# Designing a minibinder against an HTH marR-type domain protein, one candidate at a time

The target is an HTH marR-type domain-containing protein from Bacteria.

Target sequence: MTAAADRDDEAVSRFIERFALVLSEAGFARMPARVFVALLATDSGQLTATEVAELLAVSPAAVSGAVRYLTQVGLIVREREPGSRRDHYRVRDDSWYESAMRREQMLVNWVDTLAMGADALGRDTPAGARLEESLAFMEFMTTEVPGLLDRWRTHRDQLRAQRA

Starting minibinder: REEREERFERLRKLEERYYEIKEEGGDEDDLEDIIKAMEEVMDNLDEEEEELFYELSEEYHEEYKRRR

Modelled complex:
């Protein structure tokens, strides 16, 4: 293989598929996860839908669905240069991992449903008490994550200053 | 149900057209037009239909590659 600064394309492909699987096990749908990781692995930080389909060797229609989903949940942004008809997709560098954390903490339907279940079962029954404790955990996490993210941002700024 | 089959058929035809344009060395703007048409159809799918399409598209894509 002739290549200065050469990147092992097979190793990158294996990383993309393996990390997409990790994300899928954490609750991401598989195709959006593959597209998201492909964008993370790109030096320019952005790709068109056609480029993603070629990189992953998958259906362009599946990519179009995946980028629509990823844009809706705020993990990527859709950009178009003036005069161009082609959309580019970019991961939000500073906050992709924060969005994942916030999304887990925005489980309003979980909180409402657990409260309904605890009331229906009776909070002084074993099952009702179990749901009540689950609800308390979710409410606690909702109040604590913002502070955790603030501490992370302070740490991140220190790391970035060290690398500058 | 009949509307779902029509949407999947339209997606399949759009994919065939996409690959025809690529094989002919077509313009990237033409491919983008096809992508936008696919997005319009995907916007009308619910979650169950979208998941089914991902499974079918993976199988269809592999058959297309084998035929080449």
């Amino acid at each position: 293989m002739t290549a200065a600064a050469d990147r092992d394309d097979e190793a990158v492909s294996r990383f993309i598929e393996r990390f997409a699987l990790v994300l899928s096990e954490a609750g991401f749908a598989r195709m959006p996860a593959r597209v998201f990781v492909a964008l993370l692995a790109t030096d320019s930080g952005q790709l068109t839908a056609t480029e993603v389909a070629e990189l992953l060797a998958v259906s362009p229609a599946a990519v179009s669905g995946a980028v629509r989903y990823l844009t809706q949940v705020g993990l990527i942004v859709r950009e178009r240069e003036p005069g161009s008809r082609r959309d580019h997709y970019r991961v939000r560098d500073d906050s992709w991992y924060e969005s994942a954390m916030r999304r887990e903490q925005m489980l309003v339907n979980w909180v409402d449903t657990l409260a309904m279940g605890a009331d229906a079962l009776g909070r002084d029954t074993p099952a009702g008490a179990r749901l009540e404790e689950s609800l308390a955990f979710m409410e606690f996490m909702t109040t604590e994550v913002p502070g955790l993210l603030d501490r992370w941002r302070t740490h991140r700024d220190q790391l970035r200053a060290q690398r500058a | 149900r009949e509307e779902r089959e029509e949407r999947f058929e339209r997606l399949r035809k759009l994919e065939e057209r996409y690959y025809e344009i690529k094989e002919e060395g077509g313009d990237e703007d033409d491919l983008e037009d096809i992508i936008k048409a696919m997005e319009e159809v995907m916007d009308n799918l619910d979650e169950e239909e979208e998941e089914l399409f991902y499974e079918l598209s993976e199988e269809y894509h592999e058959e297309y590659k084998r035929r080449r």

Nobody has measured binding here: every structure and every effect described below comes from a structure prediction model.

## 1. Alanine for Asp29, methionine for Tyr54

The first candidate puts alanine in place of Asp29 and methionine in place of Tyr54. Asp29, on the binder's helix 2, packs against the target's Arg85. Tyr54, on helix 3, packs against the target's Met31 and Ala62, and its side chain hydrogen-bonds to the backbone of Ala66.

Summary for this pair: a predicted improvement over the starting design, so both replacements join the parent sequence.

Ala29 now touches the target's Arg85 and Arg86, while Met54 sits on Ala61 and Ala62. Nearby, the binder's Asp27 gains a salt bridge to Arg85. A likely contributor is methionine's nonpolar side chain, which suits an alanine-lined surface, though the two changes can't be separated.

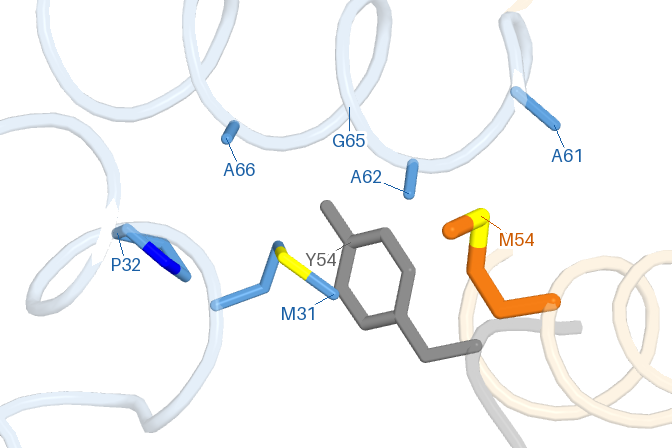
Close-up of methionine in place of Tyr54, with the old side chain in gray, the new one in orange and the target's Met31, Pro32, Ala61, Ala62, Gly65 and Ala66 in blue. Only one of the repeated predictions is pictured each time, with dashes for its possible hydrogen bonds; only those that persist from model to model count as bonds in the text.

## 2. Arginine for Lys22, serine for Asp30

This candidate has arginine in place of Lys22 on helix 1 and serine in place of Asp30 on helix 2. Lys22 forms a salt bridge with the target's Glu54, and Asp30 forms one with the target's Arg85.

Here the two replacements are examined together. Binding to the target is predicted to be strongly diminished by them, and the parent sequence stays as it was.

Arg22 makes only slight contact with Glu54, and Ser30 has no lasting contact at all. The binder's Asp27 also loses its salt bridge to Arg85. Serine is uncharged, so a plausible reason is that Arg85 is left with too little negative charge around it.

## 3. Aspartate for Glu32, phenylalanine for His61

Next come aspartate in place of Glu32 on helix 2 and phenylalanine in place of His61 on helix 3. Glu32 hydrogen-bonds to the target's Thr48 and Thr50, packs on Thr50 and forms a salt bridge with Arg86. His61 packs on the target's Val58 and Ser59.

When introduced into this binder, the pair is predicted to improve binding to the target. Both replacements are carried forward.

Asp32 keeps the salt bridge to Arg86 and hydrogen-bonds to both the side chain and the backbone of Thr50. Phe61 holds Val58 and Ser59 and adds Ala57. The gain probably owes something to phenylalanine being less polar than histidine beside alanine and valine, but the shorter acid may matter as well.

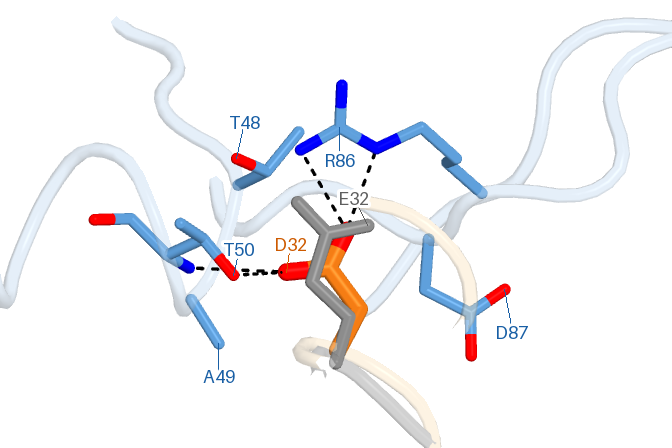
Close-up of aspartate in place of Glu32, with the target's Thr48, Ala49, Thr50, Arg86 and Asp87.

## 4. Leucine for Tyr19, aspartate for Lys36, tyrosine for Ser57

Three replacements arrive at once: leucine in place of Tyr19 on helix 1, aspartate in place of Lys36 on helix 2, and tyrosine in place of Ser57 on helix 3. Tyr19 packs on the target's Pro60. Lys36 forms a salt bridge with the target's Asp87 but sits near two like charges, Arg78 and Arg80. Ser57 only grazes Ser59 and Ala61.

As for this trio, the binder is predicted to end up binding far worse, and none of it is kept.

The whole binder shifts on the target. Leu19 loses Pro60, Asp36 finds salt bridges with Arg85 and Arg86, and Tyr57 packs on Met31 and Ala62. Meanwhile the binder's Asp27 and Glu28 lose their own salt bridges to those arginines. The new acid may simply be competing with acids already in place.

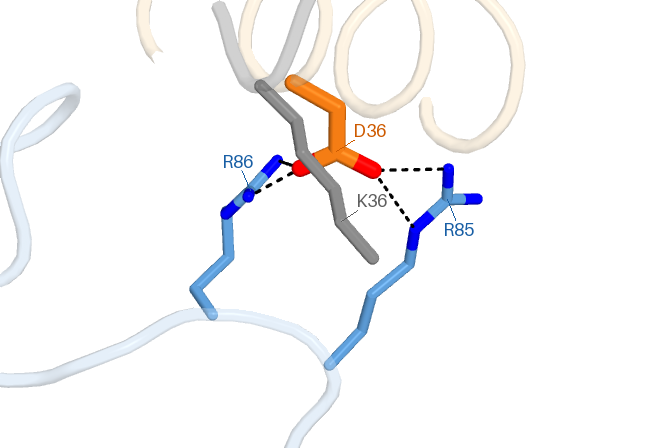
Close-up of aspartate in place of Lys36, with the old binder laid onto the new pose and the target's Arg85 and Arg86 shown.

## 5. Glutamine for Ala29, aspartate for Glu50

Here glutamine stands in place of Ala29 on helix 2, and aspartate in place of Glu50 on helix 3. Ala29 packs on the target's Arg85 and Arg86. Glu50 forms a salt bridge with the target's Arg68.

Summary for this pair: a predicted setback, and the parent sequence is unchanged.

Both new residues keep the contacts of the old ones. The losses are next door, where the binder's Asp27, Asp30 and Asp33 all give up salt bridges to Arg85. One possibility is that the larger glutamine crowds this acidic cluster.

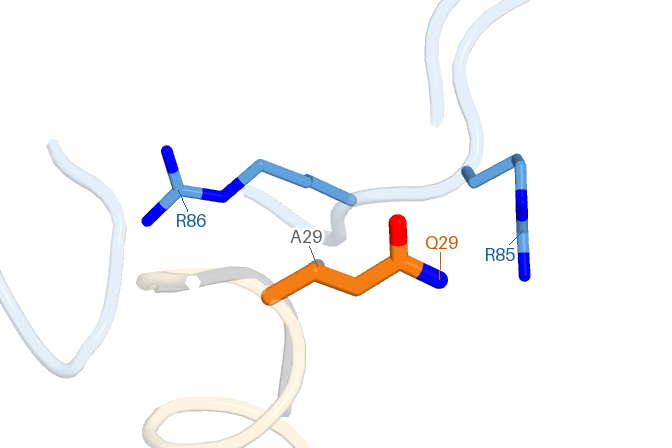
Close-up of glutamine in place of Ala29, with the target's Arg85 and Arg86.

## 6. Valine for Met42, arginine for Phe53, leucine for Phe61

This candidate has valine in place of Met42 on helix 2, plus arginine in place of Phe53 and leucine in place of Phe61, both on helix 3. Met42 packs on the target's Ala61, Ser64 and Arg68. Phe53 packs on Ala61, and Phe61 covers Ala57, Val58 and Ser59.

Here the three replacements are examined as a set. Binding to the target is predicted to be diminished by them, so they are dropped.

Val42 has only light contact with Ser64 and Gly65, and Leu61 reaches Val58 alone. Arg53 does well on paper, hydrogen-bonding to Ser64 and to the backbone of Ala61. The likeliest weakness is size, since valine and leucine fill less space than the residues they replace.

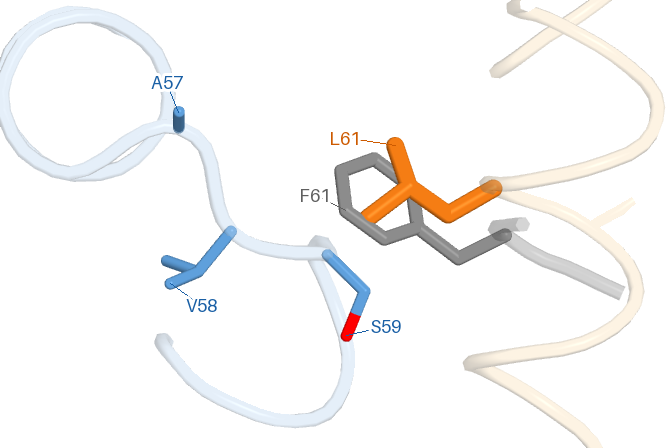
Close-up of leucine in place of Phe61, with the target's Ala57, Val58 and Ser59.

## 7. Histidine for Tyr19, tyrosine for Asp32, valine for Ile35

The replacements are histidine in place of Tyr19 on helix 1, with tyrosine in place of Asp32 and valine in place of Ile35 on helix 2. Tyr19 packs on the target's Pro60. Asp32 holds Thr50 by hydrogen bonds and Arg86 by a salt bridge. Ile35 packs on Ala49, Pro60, Val63 and Ser64, and its backbone hydrogen-bonds to Ser64.

When introduced into this binder, the trio is predicted to impair binding to the target badly. The parent sequence stands.

The pose shifts again. His19 has no lasting contact, Val35 makes only faint ones, and Tyr32 packs on Arg85 and Arg86 with a hydrogen bond to Arg80. Tyrosine can't supply the negative charge that Asp32 offered Arg86, which is a probable part of the cost.

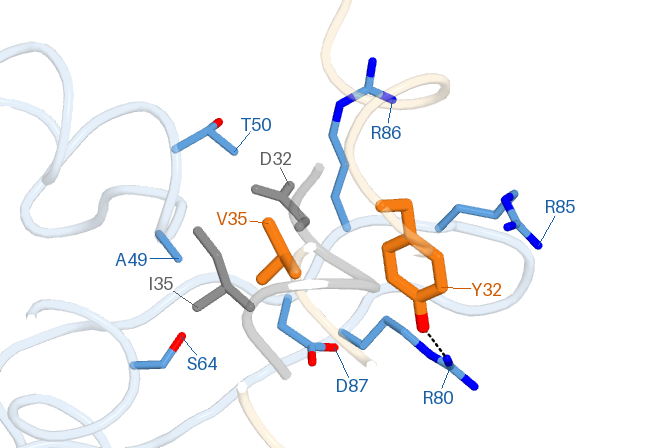
Close-up of tyrosine in place of Asp32 and valine in place of Ile35, with the target's Ala49, Thr50, Ser64, Arg80, Arg85, Arg86 and Asp87.

## 8. Tryptophan for Ile35, methionine for Phe61

Tryptophan goes in place of Ile35 on helix 2 and methionine in place of Phe61 on helix 3. Ile35 nestles against the target's Ala49, Pro60, Val63 and Ser64, with a backbone hydrogen bond to Ser64. Phe61 packs on Ala57, Val58 and Ser59.

As for this pair, the binder is predicted to end up binding far worse, and neither change is kept.

Trp35 still packs on Ala49, Pro60 and Val63, and adds Thr50, but contact with Ser64 is gone. Met61 loses Ala57. Further away, the binder's Asp27 and Ala29 lose Arg85. Tryptophan is much bulkier than isoleucine, so it may push neighboring parts of the binder out of place.

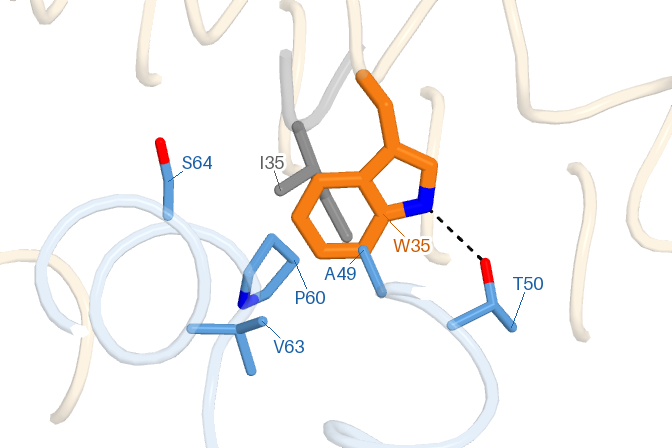
Close-up of tryptophan in place of Ile35, with the target's Ala49, Thr50, Pro60, Val63 and Ser64.

## 9. Phenylalanine for Glu15, tyrosine for Met42

This candidate carries phenylalanine in place of Glu15 on helix 1 and tyrosine in place of Met42 on helix 2. Glu15 packs on the target's Pro60. Met42 packs on Ala61, Ser64 and Arg68.

Summary for this pair: a predicted setback, with the parent sequence retained.

Phe15 moves from Pro60 to Ala61. Tyr42 touches Ser64, Gly65 and Arg68 but gives up Ala61, and the binder's Glu50 loses its salt bridge to Arg68. Tyrosine's polar hydroxyl may be a poor match for the nonpolar part of this site.

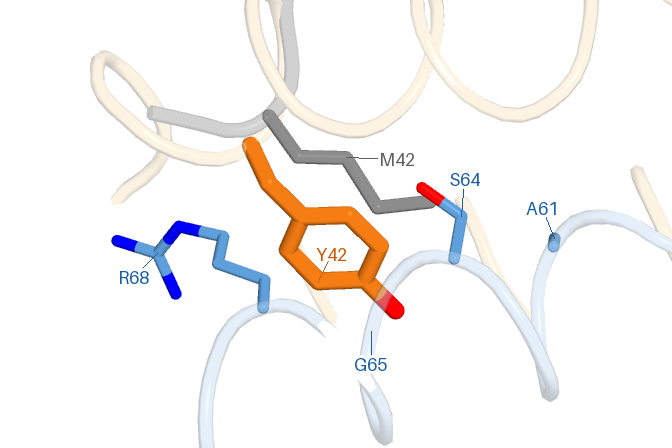
Close-up of tyrosine in place of Met42, with the target's Ala61, Ser64, Gly65 and Arg68.

## 10. Isoleucine for Tyr18, tyrosine for Phe61

Isoleucine takes the place of Tyr18 on helix 1, and tyrosine the place of Phe61 on helix 3. Tyr18 packs on the target's Pro60, while Phe61 packs on Ala57, Val58 and Ser59.

Here both replacements are examined together. Binding to the target is predicted to be greatly diminished by them, and they go no further.

Oddly, Ile18 and Tyr61 touch the same target residues as before. The binder's Asp30 does lose its salt bridge to Arg85, and Glu28 its packing on Thr50, but these contacts don't really explain so large a drop.

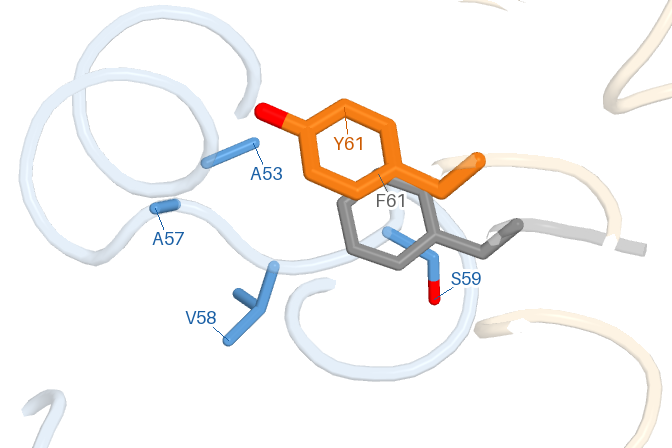
Close-up of tyrosine in place of Phe61, with the target's Ala53, Ala57, Val58 and Ser59.

## 11. Glutamate for Asp43, leucine for Phe53

The pair here is glutamate in place of Asp43 on helix 2 and leucine in place of Phe53 on helix 3. Asp43 forms a salt bridge with the target's Arg68, and Phe53 packs on the target's Ala61.

When introduced into this binder, the two are predicted to impair binding to the target. The parent sequence is kept.

Glu43 has little more than a passing contact with Arg68, and Leu53 has no lasting contact. Since glutamate carries the same charge as aspartate, its extra length may be what spoils the pairing. Losing the aromatic ring at position 53 could matter too.

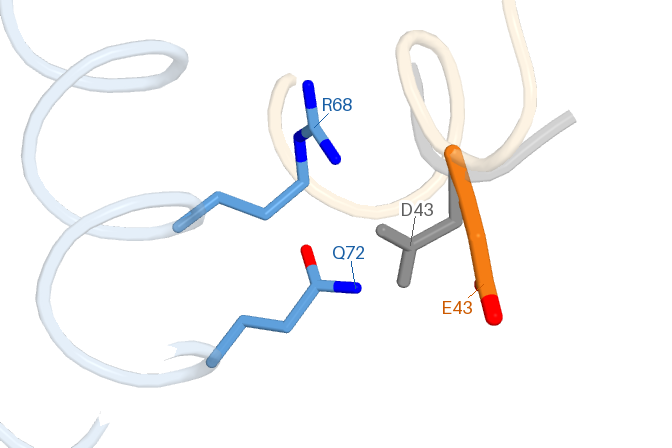
Close-up of glutamate in place of Asp43, with the target's Arg68 and Gln72.

## 12. Glycine for Asp32, aspartate for Glu39, leucine for Phe61

Glycine replaces Asp32 and aspartate replaces Glu39, both on helix 2, with leucine in place of Phe61 on helix 3. Asp32 bonds to the target's Thr50 and Arg86. Glu39 packs on Ser64 and Val67, forms a salt bridge with Arg78 and hydrogen-bonds to Tyr89. Phe61 packs on Ala57, Val58 and Ser59.

As for this trio, the binder is predicted to end up binding far worse, so the parent sequence carries on without it.

Gly32 is left with a faint touch on Thr50. Asp39 hydrogen-bonds to Ser64 but no longer reaches Arg78 or Tyr89, and Leu61 loses Ala57. The probable theme is lost charge pairing: glycine has no side chain, and aspartate is shorter than glutamate.

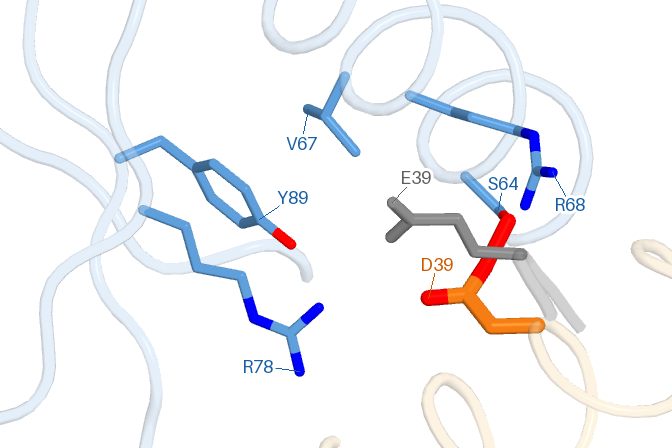
Close-up of aspartate in place of Glu39, with the target's Ser64, Val67, Arg68, Arg78 and Tyr89.

## 13. Arginine for Glu28, tyrosine for Leu31, leucine for Ile35

All three replacements fall on helix 2: arginine in place of Glu28, tyrosine in place of Leu31 and leucine in place of Ile35. Glu28 packs on the target's Thr50 and forms a salt bridge with Arg86. Leu31 also packs on Thr50. Ile35 packs on Ala49, Pro60, Val63 and Ser64.

Summary for this trio: a large predicted setback, and nothing is carried forward.

The model can't place this binder on the target with any confidence, so there are no new contacts to interpret. Arginine at position 28 does put a positive charge where an acid used to meet Arg86, and that repulsion may contribute.

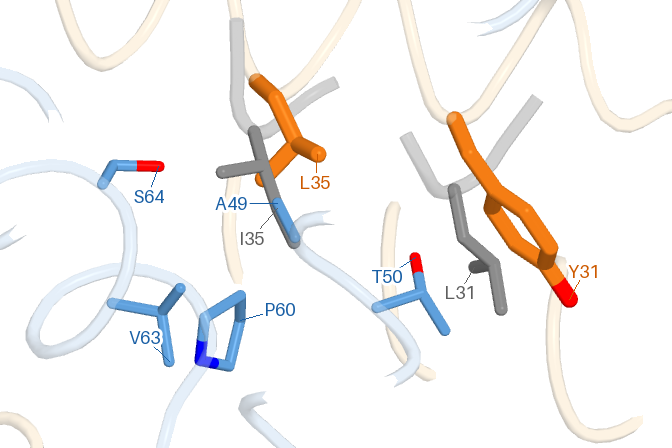
Close-up of leucine in place of Ile35 and tyrosine in place of Leu31, with the target's Ala49, Thr50, Pro60, Val63 and Ser64.

## 14. Proline for Glu28, leucine for Met42, phenylalanine for Glu50

This candidate puts proline in place of Glu28 and leucine in place of Met42 on helix 2, and phenylalanine in place of Glu50 on helix 3. Glu28 packs on the target's Thr50 and pairs with Arg86. Met42 packs on Ala61, Ser64 and Arg68, and Glu50 forms a salt bridge with Arg68.

Here the three replacements are examined together. Binding to the target is predicted to be essentially unaffected by them, and the parent sequence remains in use.

Pro28 barely contacts Thr50 and Arg86, and Leu42 loses Ala61. Phe50, however, packs on Gly65, Arg68 and Tyr69. That new packing possibly offsets the two lost salt bridges.

## 15. Serine for Glu15, arginine for Lys22

Both replacements sit on helix 1: serine in place of Glu15 and arginine in place of Lys22. Glu15 packs on the target's Pro60, and Lys22 forms a salt bridge with the target's Glu54.

When introduced into this binder, the pair is predicted to have no real effect on binding to the target. The parent sequence is not changed.

Neither new residue keeps a lasting contact. Elsewhere, the binder's Glu58 gains a hydrogen bond to Ser59, and the backbone of Glu39 gains one to Ser64. The two original contacts may contribute little, or these gains may make up for them.

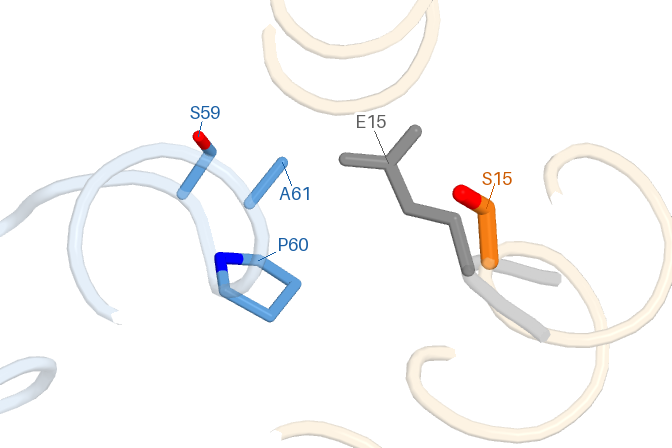
Close-up of serine in place of Glu15, with the target's Ser59, Pro60 and Ala61.

## 16. Serine for Glu15, tyrosine for Asp27, phenylalanine for Glu39

Serine in place of Glu15 on helix 1 returns, now with tyrosine in place of Asp27 in the loop and phenylalanine in place of Glu39 on helix 2. Glu15 packs on the target's Pro60. Asp27 forms a salt bridge with Arg85. Glu39 pairs with Arg78, hydrogen-bonds to Tyr89 and packs on Ser64 and Val67.

As for this trio, the binder is predicted to end up binding far worse, and the parent sequence holds.

Ser15 and Tyr27 have no steady contact with the target. Phe39 packs on Val67 and Arg68, and its backbone hydrogen-bonds to Ser64, but Arg78 and Tyr89 are lost. Two acids that faced arginines are now uncharged, which is a reasonable suspect.

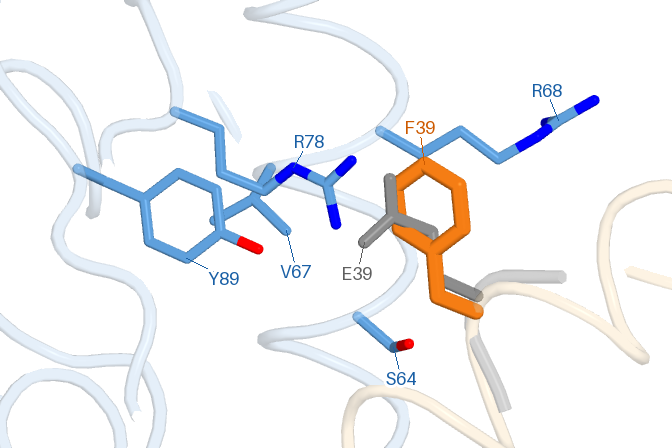
Close-up of phenylalanine in place of Glu39, with the target's Ser64, Val67, Arg68, Arg78 and Tyr89.

## 17. Methionine for Asp32, tyrosine for Asp43

Two helix 2 acids are replaced, with methionine in place of Asp32 and tyrosine in place of Asp43. Asp32 hydrogen-bonds to the target's Thr50 and forms a salt bridge with Arg86. Asp43 forms a salt bridge with Arg68.

Summary for this pair: a large predicted setback, so neither enters the parent sequence.

Met32 packs on Thr48 and Arg86, and Tyr43 packs on Arg68. The binder's Glu28 picks up hydrogen bonds to Thr48 and Thr50. Contact with the arginines survives but the charge pairing doesn't, and that probably counts against the candidate.

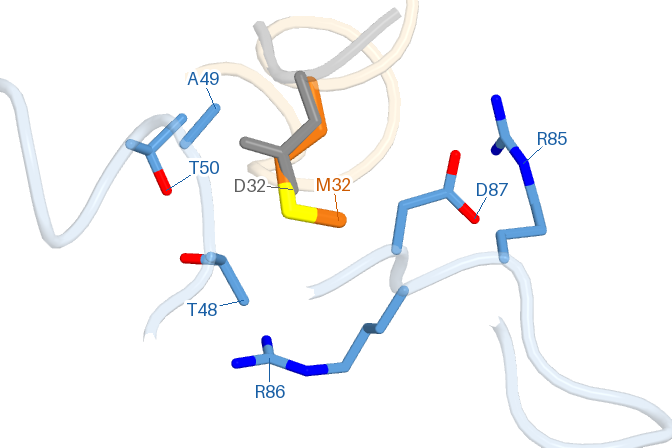
Close-up of methionine in place of Asp32, with the target's Thr48, Ala49, Thr50, Arg85, Arg86 and Asp87.

## 18. Glutamine for Tyr18, histidine for Lys36

Glutamine stands in place of Tyr18 on helix 1 and histidine in place of Lys36 on helix 2. Tyr18 packs on the target's Pro60. Lys36 forms a salt bridge with Asp87, with the like charges of Arg78 and Arg80 close by.

Here the pair is examined against the parent sequence. Binding to the target is predicted to be sharply diminished by it, and both changes are discarded.

Gln18 still packs on Pro60. His36 packs on Arg78 but loses Asp87, and the binder's Lys22 loses its salt bridge to Glu54. Histidine is mostly uncharged at neutral pH, so it is likely a weaker partner for Asp87 than lysine.

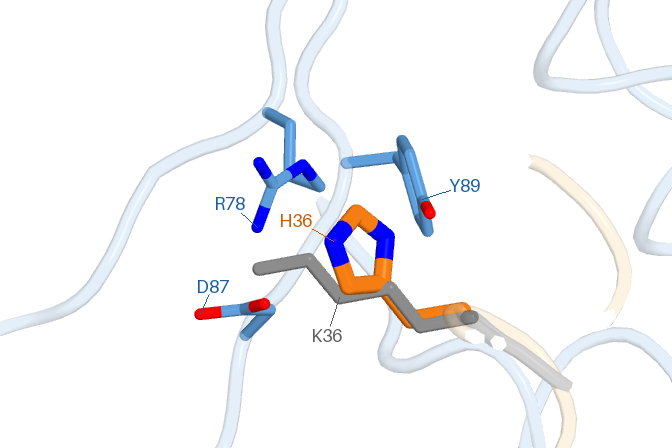
Close-up of histidine in place of Lys36, with the target's Arg78, Asp87 and Tyr89.

## 19. Methionine for Lys22, phenylalanine for Met42, methionine for Tyr60

This candidate has methionine in place of Lys22 on helix 1, phenylalanine in place of Met42 on helix 2 and methionine in place of Tyr60 on helix 3. Lys22 forms a salt bridge with the target's Glu54. Met42 packs on Ala61, Ser64 and Arg68. Tyr60 has no steady contact with the target.

When introduced into this binder, the trio is predicted to improve binding to the target, and all three replacements are kept.

Met22 and Met60 make no lasting contact. Phe42 keeps everything Met42 touched and adds Gly65, while the backbone of the binder's Glu39 gains a hydrogen bond to Ser64. Phenylalanine's larger nonpolar surface is a plausible source of the gain, though the other two changes can't be ruled out.

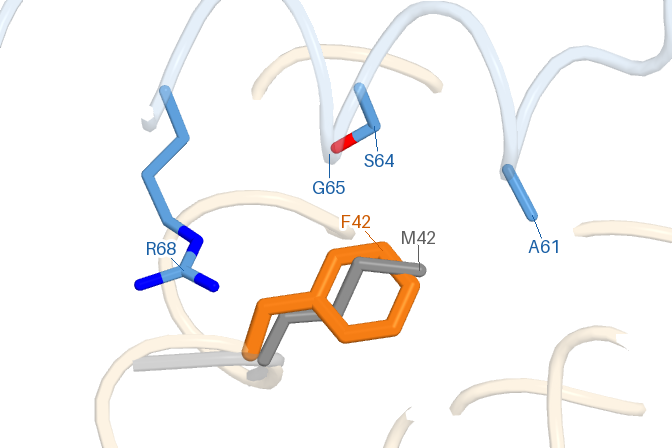
Close-up of phenylalanine in place of Met42, with the target's Ala61, Ser64, Gly65 and Arg68.

## The best design

The last candidate is the best overall, and it is predicted to bind far better than the starting design. It carries Ala29, Met54, Asp32, Phe61, Met22, Phe42 and Met60.

Final minibinder: REEREERFERLRKLEERYYEIMEEGGDEADLDDIIKAMEEVFDNLDEEEEELFMELSEEMFEEYKRRR

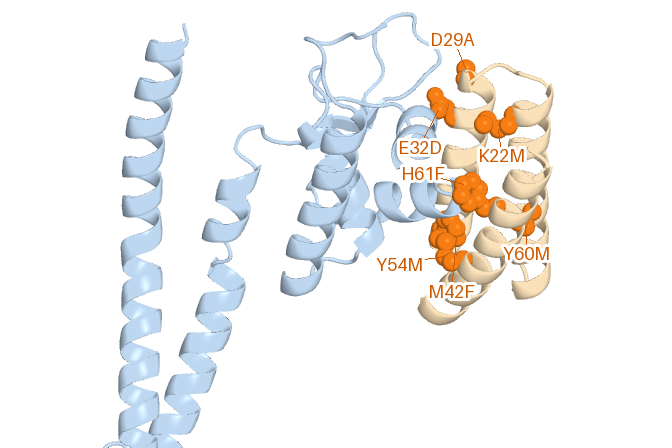
The whole final complex, with the target in pale blue, the binder in pale orange and the side chains that differ from the start as orange spheres.

## What this target wants from a binder

Every candidate changed at least two residues, so these lessons describe what the predictions favor, not proven single effects.

The predictions favor acids on helix 2 and the loop before it, facing the target's arginines. Asp27, Asp30 and Asp33 pair with Arg85, Asp32 with Arg86, Glu39 with Arg78, and Asp43 with Arg68. Every candidate that replaced Asp32, Glu39 or Asp43 fared worse, even when one acid was swapped for the other at 39 or 43. Lys36 is the useful exception in charge, since it meets Asp87. Glu28 and Glu50 look more negotiable: proline and phenylalanine there came through together without a predicted loss.

Between the charges, the predictions favor nonpolar side chains of the right size. Ile35 seems particularly demanding, as candidates with valine, leucine or tryptophan there all dropped sharply. Position 42 does best with phenylalanine, while valine and tyrosine appeared in weaker candidates. Phe61 suits the target's Ala57 and Val58, and leucine, methionine and tyrosine never accompanied a gain. Phe53, Tyr18 and Tyr19 are also best left aromatic, and Met54 fits against Ala61 and Ala62.

Helix 1 has some freedom at positions 15 and 22, where lost contacts didn't always carry a predicted cost. What to avoid is removing acids near the arginines, placing positive charge at position 28, or resizing Ile35.